# Design review: a minibinder for an Asgard 16S rRNA aminocarboxypropyltransferase

Target, 16S rRNA aminocarboxypropyltransferase from the Asgard group: MKESHSKQIPVYISNFKTCKPKICTAVRVLKFKKAKPITVGGIHSKFIVLTPFAEYALSPADKEMAVKNGLVGVDCSWNDIAGGRKALDKGTGRALPFLIAANPNNYGTPSKLSTLEALGAALYILGSEKQCLEILSLVSWGEEFFKINENYLKTYSKGKDSSEVIEIQKKIMDKLYSE

Starting binder: QDVFEIVEEMAEIAQRGDPDLFREARRLMRQSVERNGGSSRLRFLLSRFLAYFLFRFGSDRFRRRFRRR

In silico complex, binder last:
């Protein structure tokens, strides 16, 4: 009998059919089996759902819930808030802290992450660098995303809960807003 | 006040392209947080949208602050 020492976070993608700007990255993650599709109705209350509108930051404290239930990426953009709201209101909402996009449509843009980038960043903060790098390897600009954000991600991963991640973001933003 | 309404108001300020955009949008964020009990979680949410809007609609000088290290 073999005992497993590693646990992977189950990853799902919802609403990829309604959020056109990110269809390619969500479809790619699904195509390479790094996530499974999930309907809005299938998102149970204990799934961790990435939403930019959550007041709780994603943090390492969410790892056990994510491993047990799953991490859900919602394939929509900030420009299509109404279109994705139904899925965004499901599960246990968590917001990624400030990060910088590397996808070709939003290169260098604060917080405008593709679904692939959002899932990769979330997996890193949740303690699965392996799954993070696997997802980021699916696109040519995935290495650049990691390079741009590596120090942020490492620092966020040291925040034990939402409050500490929020404080880390505040320090980063204070520095960026100073001249 | 609804978070979506606050975000939409910040977006409207950002779209005006005013040279004082940073101060005006940051003041709106501060006032909104104060109206909601000084919530650090609300500040967390709004500051990420503020960075996006200032990058998206702000001057080239401001955009340089988001350059790589």
């Amino acid at each position: 009998m073999k005992e497993s020492h590693s646990k992977q976070i189950p990853v799902y993608i919802s609403n990829f059919k309604t959020c056109k700007p990110k269809i390619c990255t969500a479809v790619r993650v699904l195509k390479f089996k790094k996530a499974k599709p999930i309907t809005v109705g299938g998102i149970h209350s204990k799934f961790i759902v990435l939403t930019p509108f959550a007041e709780y930051a994603l943090s390492p404290a969410d790892k056990e819930m994510a491993v047990k239930n799953g991490l859900v990426g919602v394939d929509c953009s900030w420009n299509d808030i109404a279109g994705g709201r139904k899925a965004l209101d499901k599960g246990t909402g968590r917001a990624l802290p400030f990060l910088i996009a590397a996808n070709p449509n939003n290169y260098g843009t604060p917080s405008k992450l593709s679904t692939l980038e959002a899932l990769g960043a979330a997996l890193y903060i949740l303690g699965s660098e392996k799954q993070c790098l696997e997802i980021l390897s699916l696109v040519s600009w995935g290495e650049e995303f990691f390079k741009i954000n590596e120090n942020y991600l490492k620092t966020y991963s040291k925040g034990k809960d939402s409050s500490e991640v929020i404080e880390i973001q505040k320090k980063i933003m204070d520095k960026l807003y100073s001249e | 006040q609804d978070v979506f309404e606050i975000v939409e108001e910040m977006a409207e300020i950002a779209q005006r392209g005013d040279p004082d955009l940073f101060r005006e949008a940051r003041r709106l964020m501060r006032q909104s947080v104060e109206r909601n009990g000084g919530s650090s979680r609300l500040r967390f949410l709004l500051s990420r949208f503020l960075a996006y809007f200032l990058f998206r609609f702000g001057s080239d000088r401001f955009r340089r602050r988001f350059r790589r290290r």

Every structure and binding outcome described here was computed rather than measured.

## Round 1: binder position 55

Evaluated phenylalanine 55 to tyrosine. This binder was predicted to bind about as strongly as the running best, then the starting design. Phe55, in the binder's third helix, lay against the target's Gly108–Thr109–Pro110 loop, and tyrosine covered the same stretch. Binder Arg43 also reached target Lys170, but the swap offered no clear advantage and was not kept.

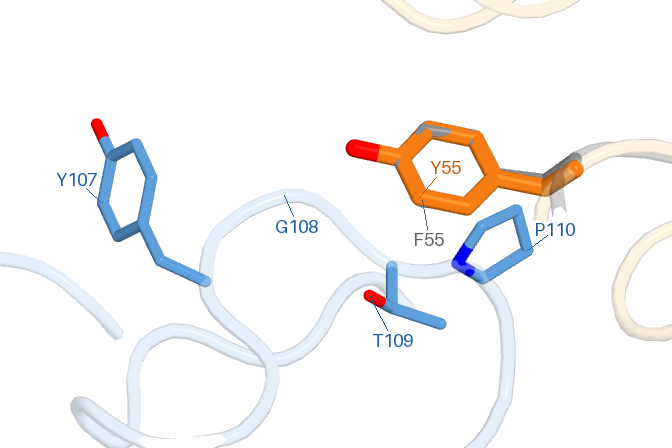
Phenylalanine 55 to tyrosine, with the old side chain gray, the new one orange, and target residues Tyr107 to Pro110 blue. The close-ups each come from a single predicted structure, whose polar contacts are dashed; a bond that most other predictions lack is treated as absent in the text.

## Round 2: binder position 47

Tried serine 47 to alanine; binding to the target dropped, per the model. In the third helix, Ser47 had hydrogen-bonded to target Gln169 and, through its backbone, to target Tyr177. The alanine variant could not be placed reliably. Losing the hydroxyl was a plausible cause, and serine stayed.

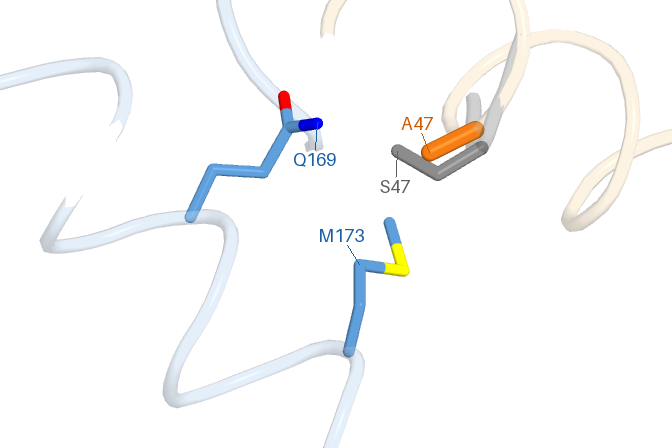
Serine 47 to alanine, beside target Gln169 and Met173.

## Round 3: binder position 65

Computationally, the binder carrying arginine 65 to isoleucine bound favorably compared with the running best, and replaced it. Arg65, in the fourth helix, had formed a salt bridge with target Glu179 and a hydrogen bond to the backbone of target Tyr177. Isoleucine instead nestled against target Leu176 and Tyr177. Covering these greasy side chains may have been worth more than an ion pair at the target's presumably mobile end.

The rest of the binder adjusted too. Its Phe66 reached target Tyr177, and its Arg48 gained hydrogen bonds with target Ala54 and Ser111. Binder Ser47 and Ala51 lost their backbone bonds to Tyr177, and Ala51 left target Phe98.

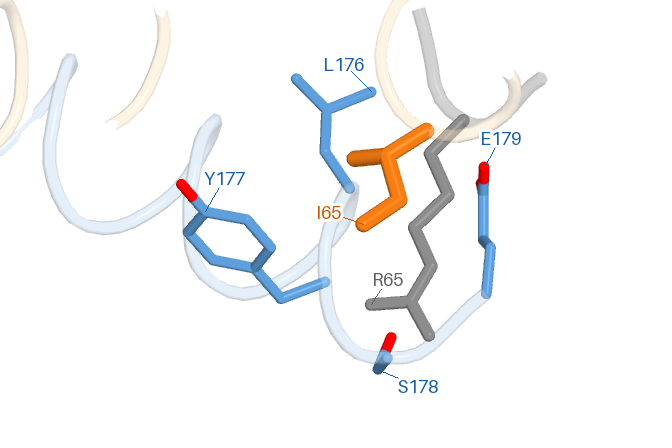
Arginine 65 to isoleucine, beside target Leu176 to Glu179.

## Round 4: binder position 55

Evaluated phenylalanine 55 to threonine. This binder was predicted to bind more weakly than the running best. Threonine reached only Pro110 of the target loop, and binder Arg48 lost its new bonds to target Ala54 and Ser111. The short side chain probably covered too little of the loop, and it was not kept.

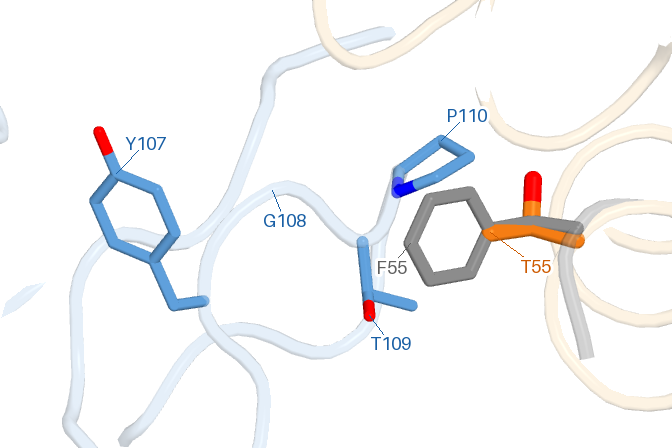
Phenylalanine 55 to threonine, beside target Tyr107 to Pro110.

## Round 5: binder position 45

Tried leucine 45 to asparagine; modelled binding fell sharply. From the third helix, Leu45 had rested against target Phe53 and Glu55. With asparagine, no dependable arrangement of the complex emerged. A polar amide was likely a poor partner for the Phe53 ring, and asparagine also favors helices less than leucine does. Leucine stayed.

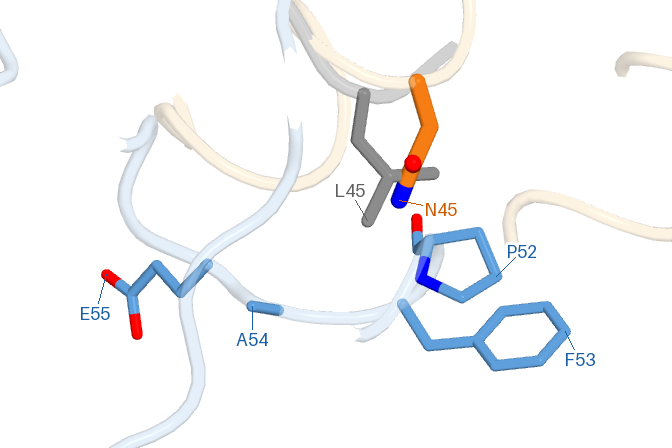
Leucine 45 to asparagine, beside target Pro52 to Glu55.

## Round 6: binder position 49

Computationally, the binder carrying phenylalanine 49 to glycine bound far less favorably than the running best. Phe49, a helical turn beyond Leu45, had fitted against target Pro52, Phe53 and Trp78. The glycine variant's position on the target was uncertain. Removing the ring presumably left this hydrophobic patch uncovered and may have loosened the helix, so the swap was dropped.

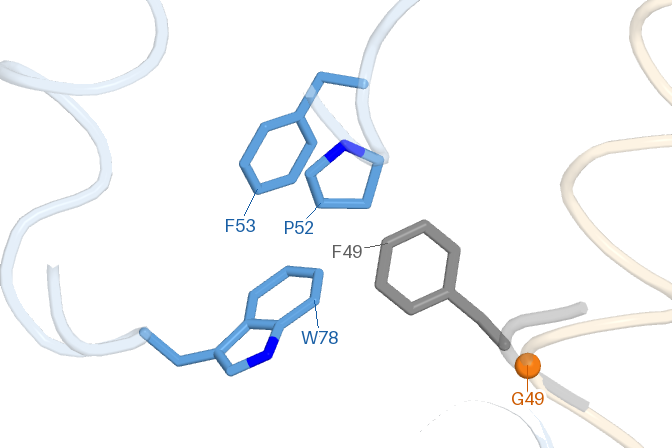
Phenylalanine 49 to glycine, beside target Pro52, Phe53 and Trp78.

## Round 7: binder position 22

Evaluated phenylalanine 22 to glutamine. This binder was expected to bind about as strongly as the running best. Phe22, in the second helix, had touched target Tyr177, whereas glutamine made no lasting contact. Binder Phe62 took over from Phe66 against that tyrosine, suggesting that other rings could cover it. The running best was unchanged.

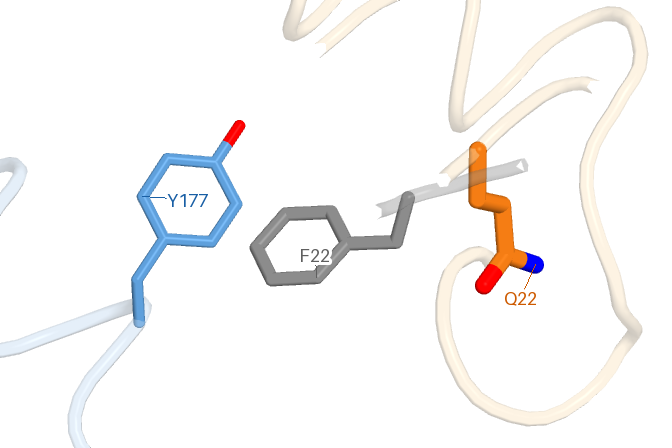
Phenylalanine 22 to glutamine, beside target Tyr177.

## Round 8: binder position 11

Tried alanine 11 to arginine; binding to the target rose, per the model, and this became the running best. Neither residue, in the first helix, touched the target consistently, so the contacts did not explain the gain.

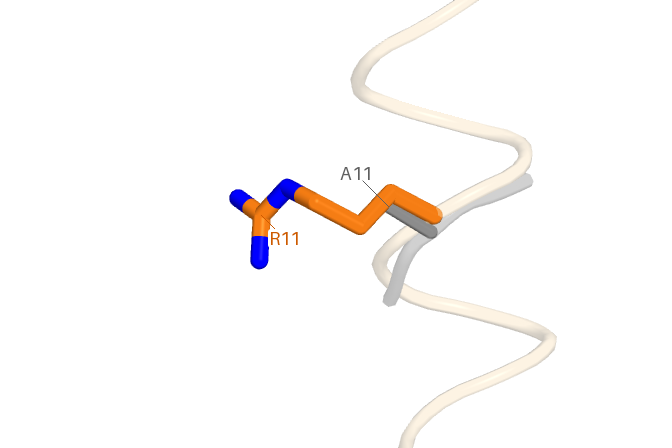
Alanine 11 to arginine, with no target residue near enough to draw.

## Round 9: binder position 48

Computationally, the binder carrying arginine 48 to proline bound much less favorably than the running best. Arg48 had hydrogen-bonded to the backbone of target Pro52, bonded to target Ser111, and lain along target Pro97, Phe98 and Gln169. Proline retained only the contacts with Phe98 and Gln169.

Although binder Leu45 picked up target Ala54, binder Ser47 lost its bond to Gln169, and binder Phe49 came away from target Pro52 and Phe53. Proline lacks a backbone amide hydrogen, so it probably distorted the third helix as well as removing arginine's reach. Arginine stayed.

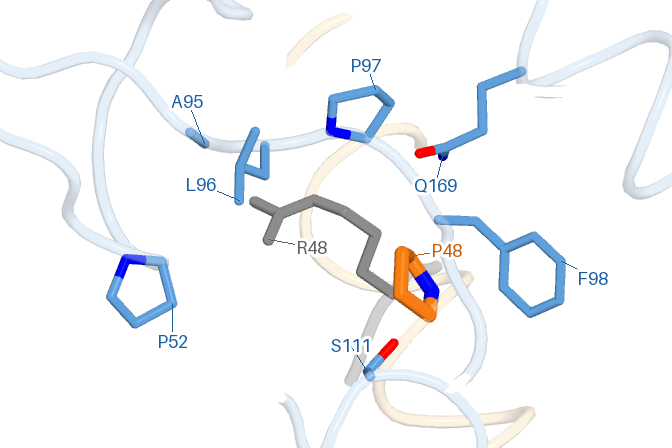
Arginine 48 to proline, among target Pro52, Pro97, Phe98, Ser111 and Gln169.

## Round 10: binder position 49

Evaluated phenylalanine 49 to asparagine. This binder was predicted to bind far more weakly than the running best. As with glycine, it had no reliable placement. Both results suggested that target Pro52, Phe53 and Trp78 needed a large nonpolar partner, though both replacements were also poor helix formers. Phe49 was retained.

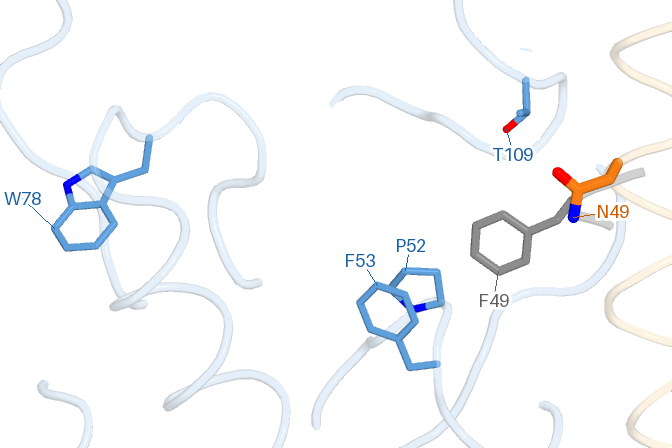
Phenylalanine 49 to asparagine, beside target Pro52, Phe53, Trp78 and Thr109.

## Round 11: binder position 55

Tried phenylalanine 55 to leucine; modelled binding dropped steeply, and the swap was discarded. The variant's fit on the target was too uncertain to read contacts from. Hydrophobicity alone apparently did not satisfy the target's Gly108–Pro110 loop, which may have preferred a flat ring. Why leucine cost so much more than threonine remained unexplained.

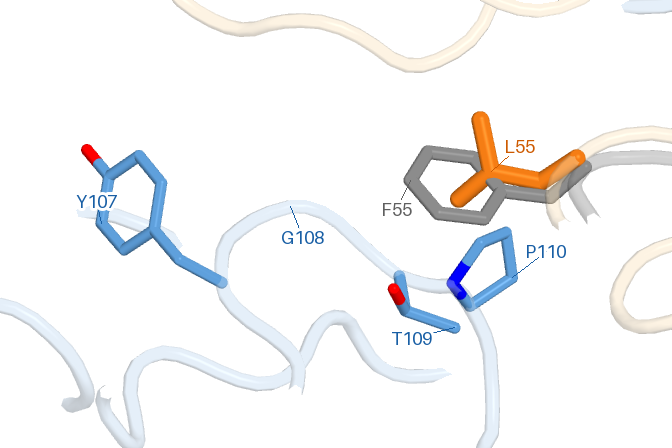
Phenylalanine 55 to leucine, beside target Tyr107 to Pro110.

## Round 12: binder position 55

Computationally, the binder carrying phenylalanine 55 to threonine, this time alongside Arg11, bound unfavorably compared with the running best. Threonine touched target Thr109 and Pro110 but missed Gly108, and binder Arg48 again lost its bond to target Ser111. This echoed round 4, and phenylalanine stayed.

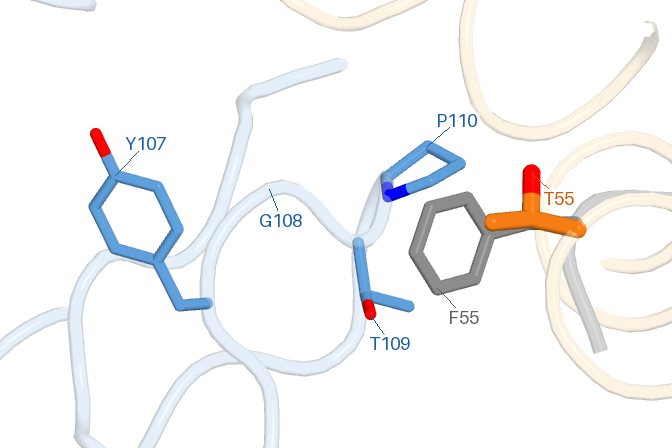
Phenylalanine 55 to threonine, beside target Tyr107 to Pro110.

## Round 13: binder position 41

Evaluated arginine 41 to asparagine. This binder's predicted binding was about equal to that of the running best. Early in the third helix, Arg41 had stretched across target Glu55, Tyr56 and Ile166. Asparagine reached only Glu55, and binder Phe22 slipped off target Tyr177. Those contacts seemed to contribute little, but the swap was not carried forward.

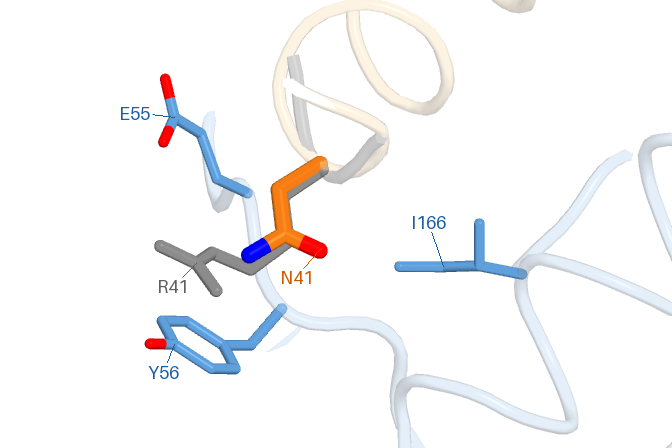
Arginine 41 to asparagine, beside target Glu55, Tyr56 and Ile166.

## Round 14: binder position 55

Tried phenylalanine 55 to histidine; binding to the target declined, per the model. Histidine met target Thr109 and Pro110 but, like threonine, missed Gly108. Its smaller, more polar ring apparently covered the loop less well than the six-membered ring of phenylalanine or tyrosine. Phe55 remained.

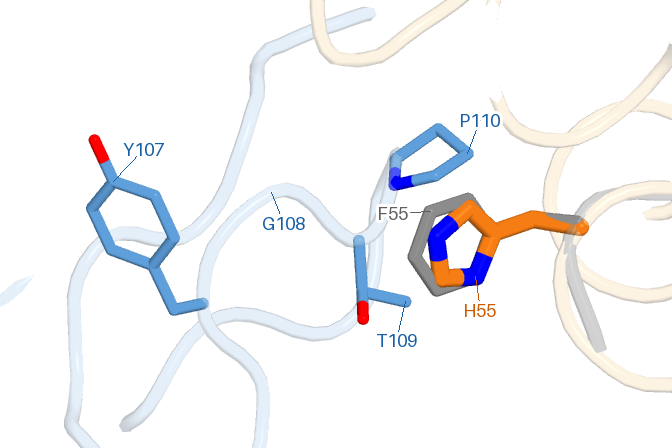
Phenylalanine 55 to histidine, beside target Tyr107 to Pro110.

## Round 15: binder position 68

Computationally, the binder carrying arginine 68 to lysine bound comparably to the running best, which stayed in place. Arg68, in the binder's tail, had formed a salt bridge with target Glu179, while lysine leaned on target Ile148 instead. As in round 3, pairing with Glu179 appeared dispensable.

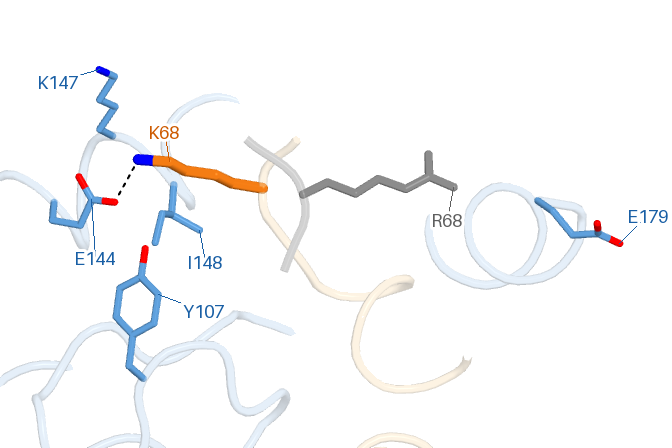
Arginine 68 to lysine, near target Tyr107, Glu144, Lys147, Ile148 and Glu179.

## Round 16: binder position 7

Evaluated valine 7 to leucine. This binder was predicted to bind more strongly than the running best and took its place. Val7, in the first helix, had only grazed target Phe53. The longer leucine settled against both Phe53 and target Ile81, probably filling a hydrophobic gap. Binder Phe4 also reached target Gly84, and binder Arg11 hydrogen-bonded to the backbone of target Asn79.

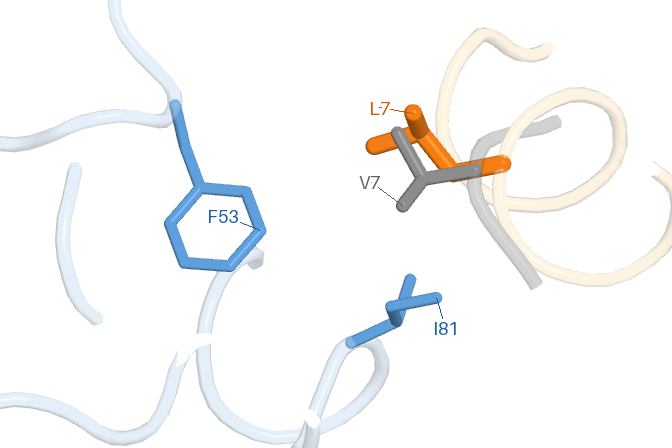
Valine 7 to leucine, beside target Phe53 and Ile81.

## Round 17: binder position 25

Tried alanine 25 to leucine; modelled binding rose, and the swap was kept. Neither residue, in the second helix, held a contact with the target, and binder Arg11 lost its bond to target Asn79. The contacts did not account for the gain, though leucine may have improved packing within the binder.

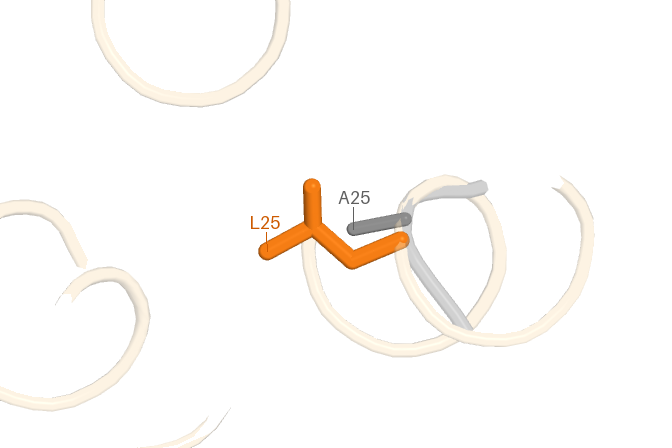
Alanine 25 to leucine, with no target residue near enough to draw.

## The resulting design

The best design overall combined arginine 65 to isoleucine, alanine 11 to arginine, valine 7 to leucine and alanine 25 to leucine. It was predicted to bind far better than the start, with a confidently modelled interface.

Final binder: QDVFEILEEMREIAQRGDPDLFRELRRLMRQSVERNGGSSRLRFLLSRFLAYFLFRFGSDRFRRIFRRR

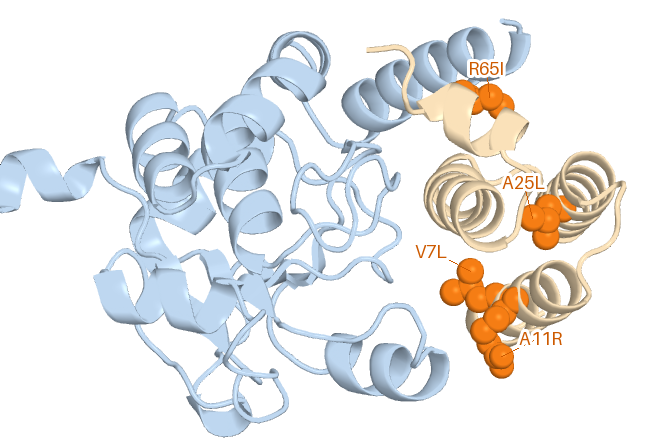
The whole final complex, with the target pale blue, the binder pale orange, and side chains that differ from the start as orange spheres.

## What this target wants

The predictions favored an intact third helix carrying most of the interface. On the binder, that meant nonpolar Leu45 and Phe49 against the target's Pro52, Phe53 and Trp78 patch, Ser47's hydroxyl for target Gln169, and a long Arg48 bonding to the target backbone. At position 55, phenylalanine or tyrosine best suited the target's Gly108–Pro110 loop. Binder Phe4, Phe44, Tyr52 and Phe66 also made broad contacts but were never varied.

On the flanks, the predictions favored hydrophobic contact: binder Leu7 against target Phe53 and Ile81, and binder Ile65 against target Leu176 and Tyr177. Binder Arg11 and Leu25 helped for reasons the interface did not reveal. Positions 22, 41 and 68 each tolerated the swap tried, and salt bridges to target Glu179 appeared optional.

The predictions weighed most heavily against asparagine at binder position 45, proline at 48, glycine or asparagine at 49, and leucine at 55. They also disfavored alanine at 47 and threonine or histidine at 55.